# Antibody variants against a helix-turn-helix regulator

The target is a helix-turn-helix transcriptional regulator from Mycobacteriales.

Target sequence: MTIKKAQLGRVDVRRFNIEEVAGIIGTSPSAVREMHKYGRGPVMYLLGKRLVCDEADLVAWVDRQKAKTARGELADQFRDPAEIDGAA

Starting antibody Fv, numbered sequentially along each chain: VH: QVQLVQSGAEVKKPGASVKVSCKASGYTFTSRLIHWVRQAPGQRLEWMGDITPRTGDAGYNQKFKGRVTITRDTSASTAYMELSSLRSEDTAVYYCARGTPDALDSWGQGTLVTVSS VL: DIVMTQSPLSLPVTPGEPASISCRSRQSLLFFADDDYLAWYLQKPGQSPQLLIYKASNRFSGVPDRFSGSGSGTDFTLKISRVEAEDVGVYYCFQNLQSPRTFGGGTKLEIK

Structure prediction before any mutation:
């Protein structure tokens, strides 16, 4: 018997609703709805009738902000490898 | 190749309504928002609202106080803007435009609506 | 509403000379620590607006490289390195950060 590990792992993935996403990134729920409408926010999708965001997608959105804007000590470890001379 | 073709000019009396159409071609109609923007003679451009064609959900500039209704017909690849209770101040050119996340990247030719007694 | 203020209102320019147009927003247009949602449009006489610059500094496809945008936050500039006769019209800045979307008052560029 082989239970598909990838499917079980994805079932365990934490999901956030609009209010939780807003709290995590420091904005209002209405701003998160607008971000989704205009295609600027983290990836969100319908699970049933509720709009949700997987933890990995929220982290990816945050990582894109770091890759573009990080400054300070050891900031290069967060920057996009392509921006560091194609990760040469 | 993206094209937005609007209905023709209209002359209306105060208190009437006008409905302007915007037929889209050259792209998948439901893939982008449609915005409505007007320009009164000698004035700046003014955003009126938009619509998500896939769902029909519309958003509005509150300054129009519910006088604007934006709709679409996906089978005809056409968006509509209806402005009711017309006043002389509503005399303007009305534009539709395709919205990307970044900008309004393609505009219709404009529809002149003249409101006079 | 985010108020957008342009200067100058009128800009007469000799062909071949540079031009610079300022746009100031009352609120930052920077989307988190990412991009400024500021666009520039040209409306030539008798025509619909056409997109020139999006996200403050990105030229739209087909726009000549004599047009450049700069600035961040609340202060933005459109520059034309050498004005040509076809550049005549009214230039508008536009914030696409939040509803209601708002335009600047316009800058009319004329050949003197």
């Amino acid at each position: 018997m082989t239970i598909k590990k990838a499917q079980l792992g994805r079932v365990d993935v934490r999901r956030f609703n609009i209010e939780e996403v807003a709290g995590i990134i420091g904005t209002s729920p209405s701003a998160v709805r607008e971000m989704h409408k205009y295609g600027r926010g983290p990836v969100m999708y319908l699970l049933g009738k509720r709009l949700v965001c997987d933890e990995a997608d929220l982290v990816a959105w945050v990582d894109r902000q770091k890759a573009k804007t990080a400054r300070g000590e050891l900031a290069d470890q967060f920057r996009d490898p392509a921006e560091i001379d194609g990760a040469a | 190749q993206v094209q937005l073709v609007q209905s023709g000019a209209e002359v209306k009396k105060p208190g009437a309504s006008v409905k302007v159409s915007c037929k889209a071609s050259g792209y998948t109609f439901t893939s982008r928002l449609i915005h409505w923007v007007r320009q009164a003679p000698g004035q700046r451009l003014e955003w009126m609202g938009d619509i998500t064609p896939r769902t029909g959900d519309a958003g509005y500039n509150q300054k129009f106080k519910g006088r604007v209704t934006i709709t679409r017909d996906t089978s005809a690849s056409t968006a509509y803007m209806e402005l009711s209770s017309l006043r002389s101040e509503d005399t303007a050119v009305y534009y539709c435009a395709r919205g990307t996340p970044d900008a309004l990247d393609s505009w219709g030719q404009g529809t002149l609506v003249t409101v006079s007694s | 509403d985010i108020v957008m203020t342009q200067s100058p209102l009128s800009l007469p320019v000799t062909p071949g000379e540079p031009a610079s147009i300022s746009c100031r927003s009352r609120q930052s247009l920077l989307f988190f620590a990412d991009d400024d949602y500021l666009a520039w449009y040209l409306q030539k006489p008798g025509q619909s607006p056409q997109l020139l610059i999006y996200k403050a500094s990105n030229r739209f496809s087909g726009v000549p490289d004599r047009f450049s945008g700069s600035g961040s936050g609340t202060d933005f500039t459109l520059k034309i390195s050498r004005v040509e006769a076809e550049d005549v019209g009214v230039y508008y800045c536009f914030q696409n950060l939040q509803s209601p979307r708002t335009f600047g008052g316009g800058t009319k560029l004329e050949i003197k």

All structures and outcomes here are computed predictions, and none has been tested in the laboratory.

## The light-chain loops

What does light-chain Tyr37Phe do, given that the tyrosine rests against target Arg40? The predicted effect is positive, and this variant becomes the template. The ring still meets Arg40, while nearby light-chain Ala33 gains a backbone hydrogen bond to target Gln65. Removing the hydroxyl may let the loop settle differently.

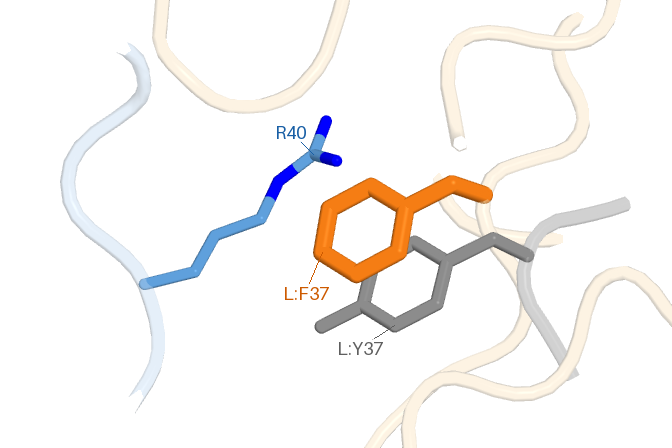
Light-chain Tyr37Phe beside target Arg40, with the old side chain gray, the new one orange and the target blue. Each close-up shows one of several predicted models, with close polar atoms joined by dashes; only those that persist from model to model count as bonds in the text.

How does light-chain Asn96Trp + Gln98Tyr fare, when Asn96 has a backbone hydrogen bond with target Arg40 and Gln98 only grazes target Glu34? This variant is expected to be a much weaker binder. No reliable complex emerges. The bulky rings may crowd the loop, though neither can be blamed individually.

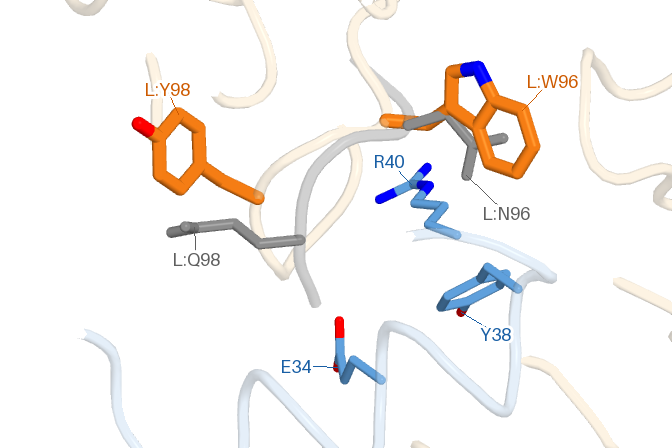
Light-chain Asn96Trp + Gln98Tyr with target Glu34, Tyr38 and Arg40.

Light-chain Asn96Ile + Ser99Lys replaces residues hydrogen-bonded to target Arg40 and Glu34, respectively. What follows? The predicted effect is strongly negative. Ile96 keeps the backbone bond and touches target Tyr38, and Lys99 forms a salt bridge with Glu34. These favorable-looking contacts leave the result unexplained.

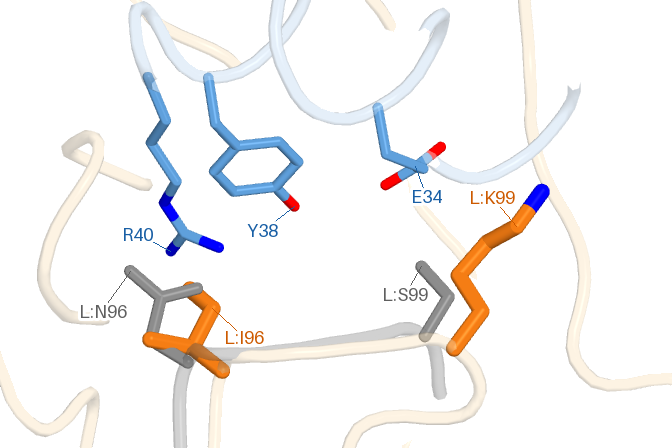
Light-chain Asn96Ile + Ser99Lys with target Glu34, Tyr38 and Arg40.

What happens with light-chain Ala33Leu, where alanine lies against target Gln65 and Thr69 and has a backbone hydrogen bond with Gln65? A weaker binder is expected. Leucine merely brushes Thr69, and both it and light-chain Asp34 lose their bonds to Gln65. The larger side chain probably keeps the loop from sitting close to this target helix.

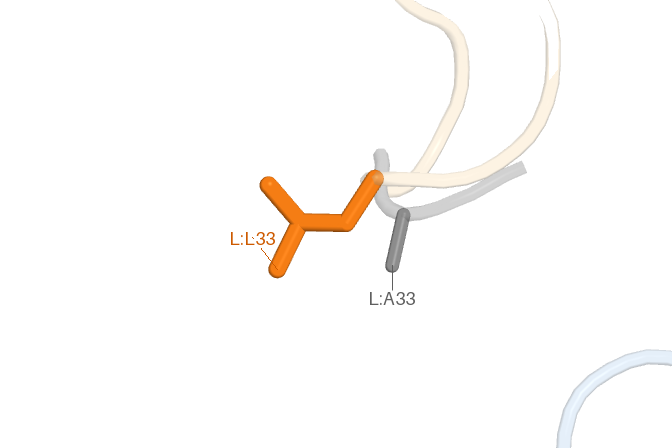
Light-chain Ala33Leu, with the old binder laid onto the new pose and no target residue near enough to draw.

Light-chain Phe32 nestles against target Ile25, Met35 and Trp61, and Asn96 has its backbone bond with target Arg40. What comes of light-chain Phe32Trp + Asn96Asp? The variant is expected to be a stronger binder and becomes the template. Trp32 keeps the old contacts and reaches target Thr27, while Asp96 adds a salt bridge to Arg40. Wider hydrophobic coverage and charge pairing could each help, apparently outweighing losses such as the salt bridge from light-chain Asp34 to target Lys68.

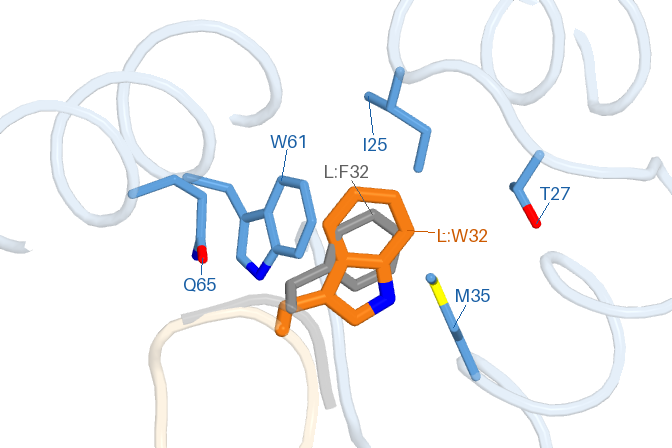
Light-chain Phe32Trp with target Ile25, Thr27, Met35, Trp61 and Gln65.

## The heavy-chain loops and their light-chain neighbors

Heavy-chain Asp50 forms a salt bridge with target Lys37 and a hydrogen bond with target Tyr38. Light-chain Arg101 also bonds to Tyr38, close to the like charge of target Arg40. How does heavy-chain Asp50Phe + light-chain Arg101Leu compare? The predicted effect is severely negative, and the antibody finds no dependable placement. Neither replacement can make those side-chain bonds, so Lys37 and Tyr38 may be left without polar partners.

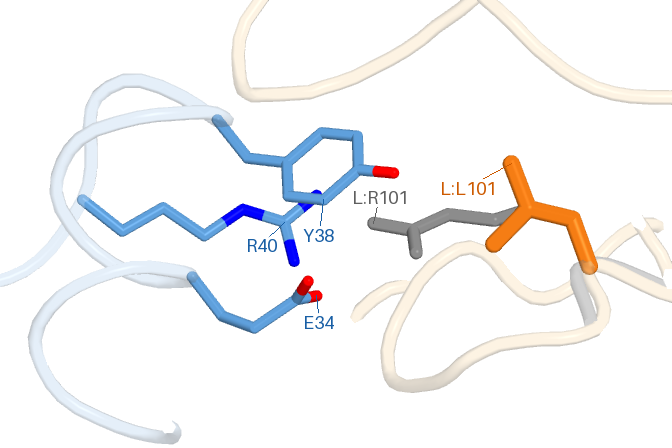
Light-chain Arg101Leu, laid onto the template's pose, with target Glu34, Tyr38 and Arg40.

What about heavy-chain Asp50Glu + Pro101Lys, which alters the partner of target Lys37 and Tyr38 and a proline resting on target Gly39? This is expected to be a weaker binder. Glu50 retains the salt bridge and hydrogen bond, and Lys101 makes a backbone bond with target Arg40. However, light-chain Leu97 loses its bond to Arg40, and light-chain Arg101 its bond to Tyr38. The longer acid or the loss of proline's rigidity may shift the fit.

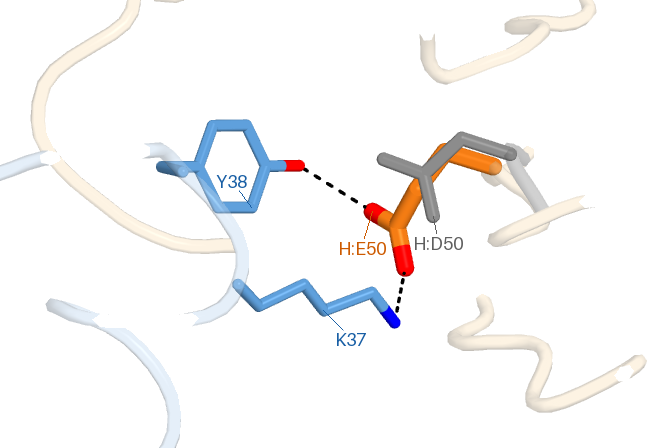
Heavy-chain Asp50Glu with target Lys37 and Tyr38.

Heavy-chain Gly59 scarcely reaches target Lys37, and light-chain Phe37 lies against target Arg40. What is the result of heavy-chain Gly59Leu + light-chain Phe37Asn? A far weaker binder is expected. The complex cannot be modelled with confidence. Leucine may need room that glycine left free, or Arg40 may miss its aromatic neighbor.

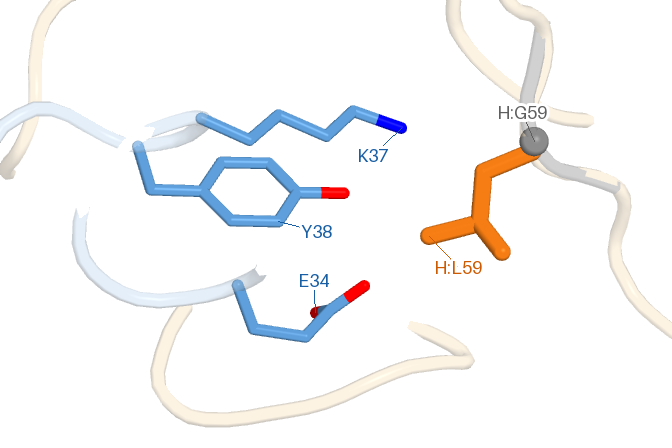
Heavy-chain Gly59Leu, laid onto the template's pose, with target Glu34, Lys37 and Tyr38.

What does heavy-chain Leu33Ala change, where leucine presses against target Lys37 and Tyr38? Its predicted effect is large and negative. Alanine makes no lasting target contact, and Tyr38 also loses its packing with heavy-chain Asp50 and its bond with light-chain Arg101. Leucine's nonpolar bulk seems to support the whole cluster around Tyr38.

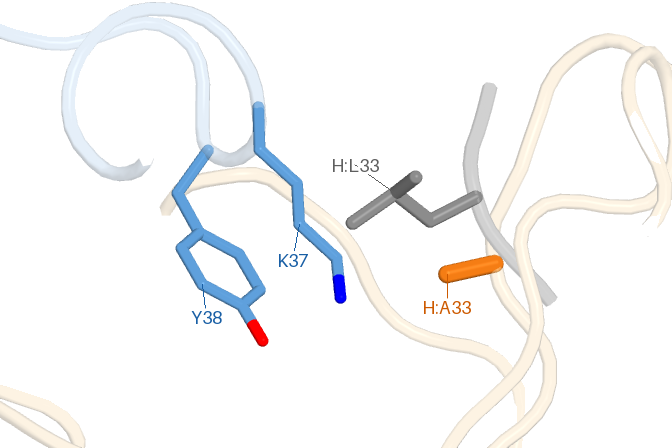
Heavy-chain Leu33Ala with target Lys37 and Tyr38.

Heavy-chain Arg32 has no consistent target contact, while light-chain Phe37 touches target Arg40. Where does heavy-chain Arg32Gln + light-chain Phe37Tyr lead? The predicted effect is positive, and the pair is carried into the template. Gln32 likewise has no steady contact, and Tyr37 still lies on Arg40, so the contacts do not explain the gain. Shedding a positive charge might suit this basic site. Since the reverse mutation at light-chain 37 helped earlier, tyrosine cannot be assumed to be the cause.

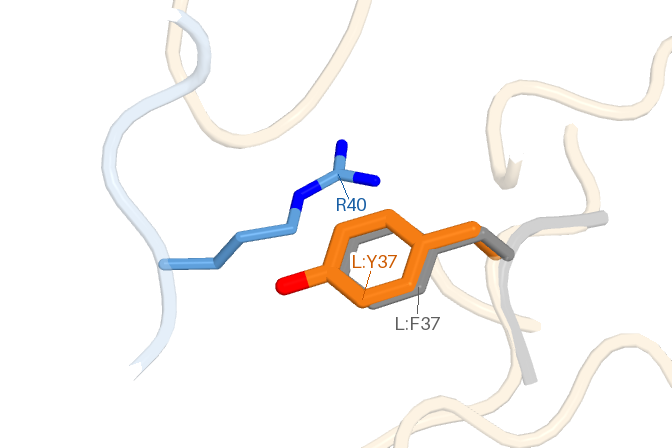
Light-chain Phe37Tyr beside target Arg40.

## Around target Trp61, Gln65 and Arg40

Heavy-chain Asp50 pairs with target Lys37 and Tyr38, and light-chain Asp34 now hydrogen-bonds to target Trp61 and Gln65. How does heavy-chain Asp50Asn + light-chain Asp34Phe perform? It is expected to be a much weaker binder. Asn50 hydrogen-bonds to both old partners but cannot form the salt bridge. Phe34 trades its side-chain bonds for packing on target Trp61, Arg64 and Gln65, plus a backbone bond to target Lys68. Losing either acid could be costly on this positively charged surface.

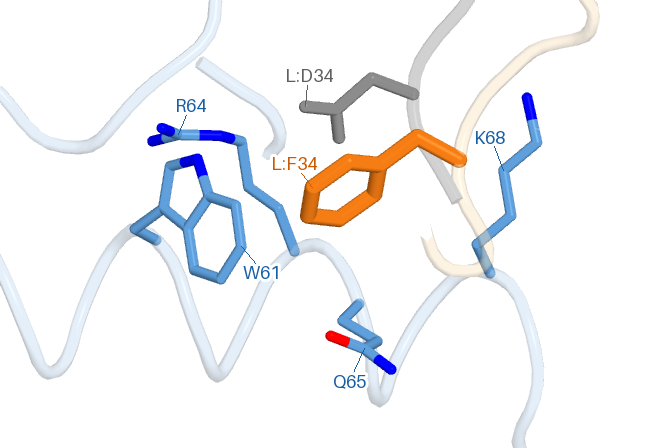
Light-chain Asp34Phe with target Trp61, Arg64, Gln65 and Lys68.

And light-chain Asp34Asn alone, at that same contact with target Trp61 and Gln65? Here the predicted effect is negative. Asparagine keeps the bond to Gln65 but loses the one to Trp61. The shapes are similar, so the carboxylate itself probably matters, as a better hydrogen-bond acceptor or as a negative charge near target Arg64 and Lys68.

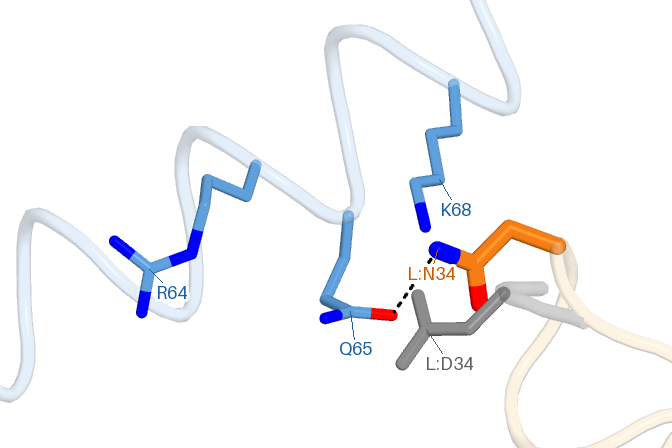
Light-chain Asp34Asn, with the old binder laid onto the new pose, beside target Arg64, Gln65 and Lys68.

Light-chain Ala33 sits against target Gln65 and Lys68, and Asp96 is salt-bridged to target Arg40. What does light-chain Ala33Asn + Asp96Thr bring? A markedly weaker binder is expected. No trustworthy binding geometry results. Asparagine may be too large, as leucine seemed to be, and threonine cannot balance the charge of Arg40.

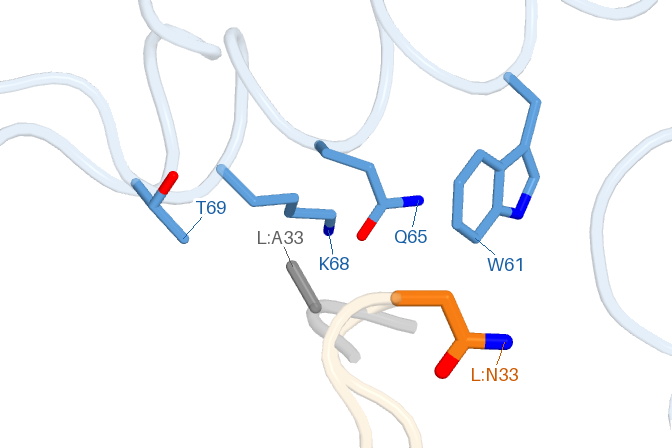
Light-chain Ala33Asn, laid onto the template's pose, with target Trp61, Gln65, Lys68 and Thr69.

What is the effect of light-chain Arg101Phe, where arginine touches and hydrogen-bonds to target Tyr38 near target Arg40? The predicted effect is about neutral, so the template keeps arginine. Phenylalanine still packs against Tyr38, and relief from charge repulsion may offset the lost bond. This suggests that Asp50Phe contributed heavily to the earlier Asp50Phe + Arg101Leu result, although leucine is never tried alone.

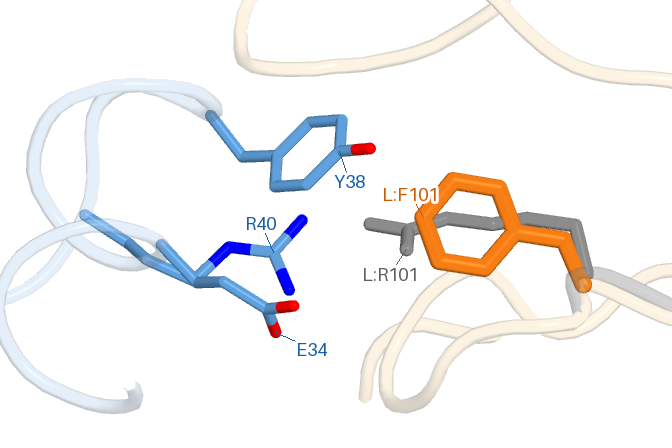
Light-chain Arg101Phe with target Glu34, Tyr38 and Arg40.

How does light-chain Asp34Phe + Asp96Glu turn out, replacing the acid bonded to target Trp61 and Gln65 and the one paired with target Arg40? The predicted effect is strongly negative. Phe34 packs on target Trp61, Arg64 and Gln65 without hydrogen bonds, while Glu96 keeps the backbone bond but loses the salt bridge. Either change could be responsible, and glutamate's extra length may misplace its charge.

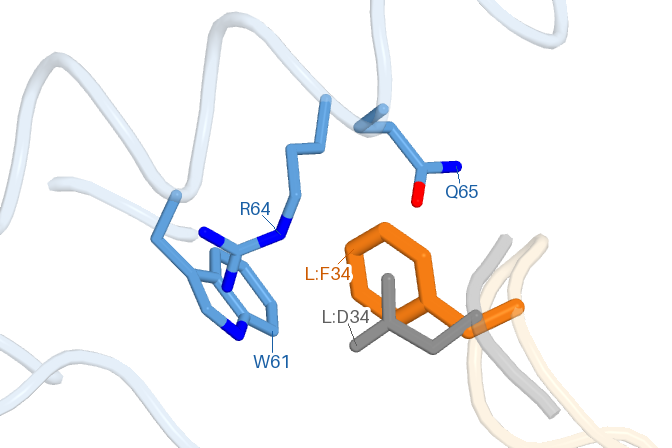
Light-chain Asp34Phe with target Trp61, Arg64 and Gln65.

## The whole interface

The best design carries heavy-chain Arg32Gln and light-chain Phe32Trp + Asn96Asp, with light-chain 37 back at tyrosine. Its interface is modelled with confidence, and it is expected to be a much stronger binder than the starting antibody.

Final sequence: VH: QVQLVQSGAEVKKPGASVKVSCKASGYTFTSQLIHWVRQAPGQRLEWMGDITPRTGDAGYNQKFKGRVTITRDTSASTAYMELSSLRSEDTAVYYCARGTPDALDSWGQGTLVTVSS VL: DIVMTQSPLSLPVTPGEPASISCRSRQSLLFWADDDYLAWYLQKPGQSPQLLIYKASNRFSGVPDRFSGSGSGTDFTLKISRVEAEDVGVYYCFQDLQSPRTFGGGTKLEIK

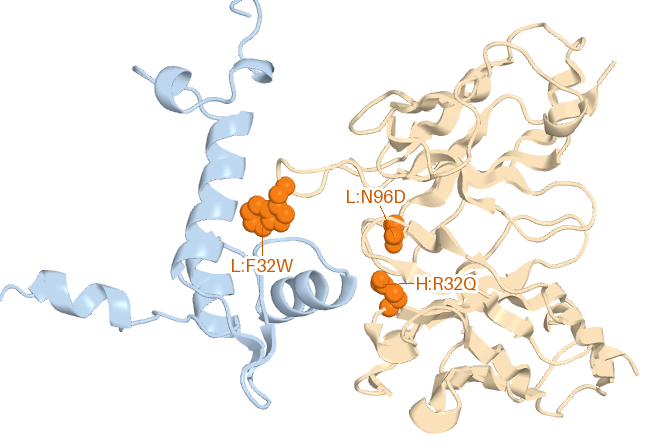
The final complex, with the target pale blue, the binder pale orange and side chains that differ from the start as orange spheres.

At target Lys37 and Tyr38, the predictions favor a sizeable nonpolar side chain at heavy-chain 33 and a short acid at heavy-chain 50. Light-chain 101 accepts arginine or phenylalanine. Around target Arg40, they favor aspartate at light-chain 96 and an aromatic ring at light-chain 37. The largely hydrophobic patch of target Ile25, Met35 and Trp61 suits a large aromatic at light-chain 32, although tryptophan's gain comes only together with Asp96. Near target Gln65, they favor a small residue at light-chain 33, followed by aspartate at 34.

The predictions argue against trimming heavy-chain Leu33 to alanine, enlarging light-chain Ala33 or neutralizing light-chain Asp34. Paired mutations also caution against neutralizing or lengthening heavy-chain Asp50 and light-chain Asp96, and against adding bulk at heavy-chain 59 or light-chain 96 and 98.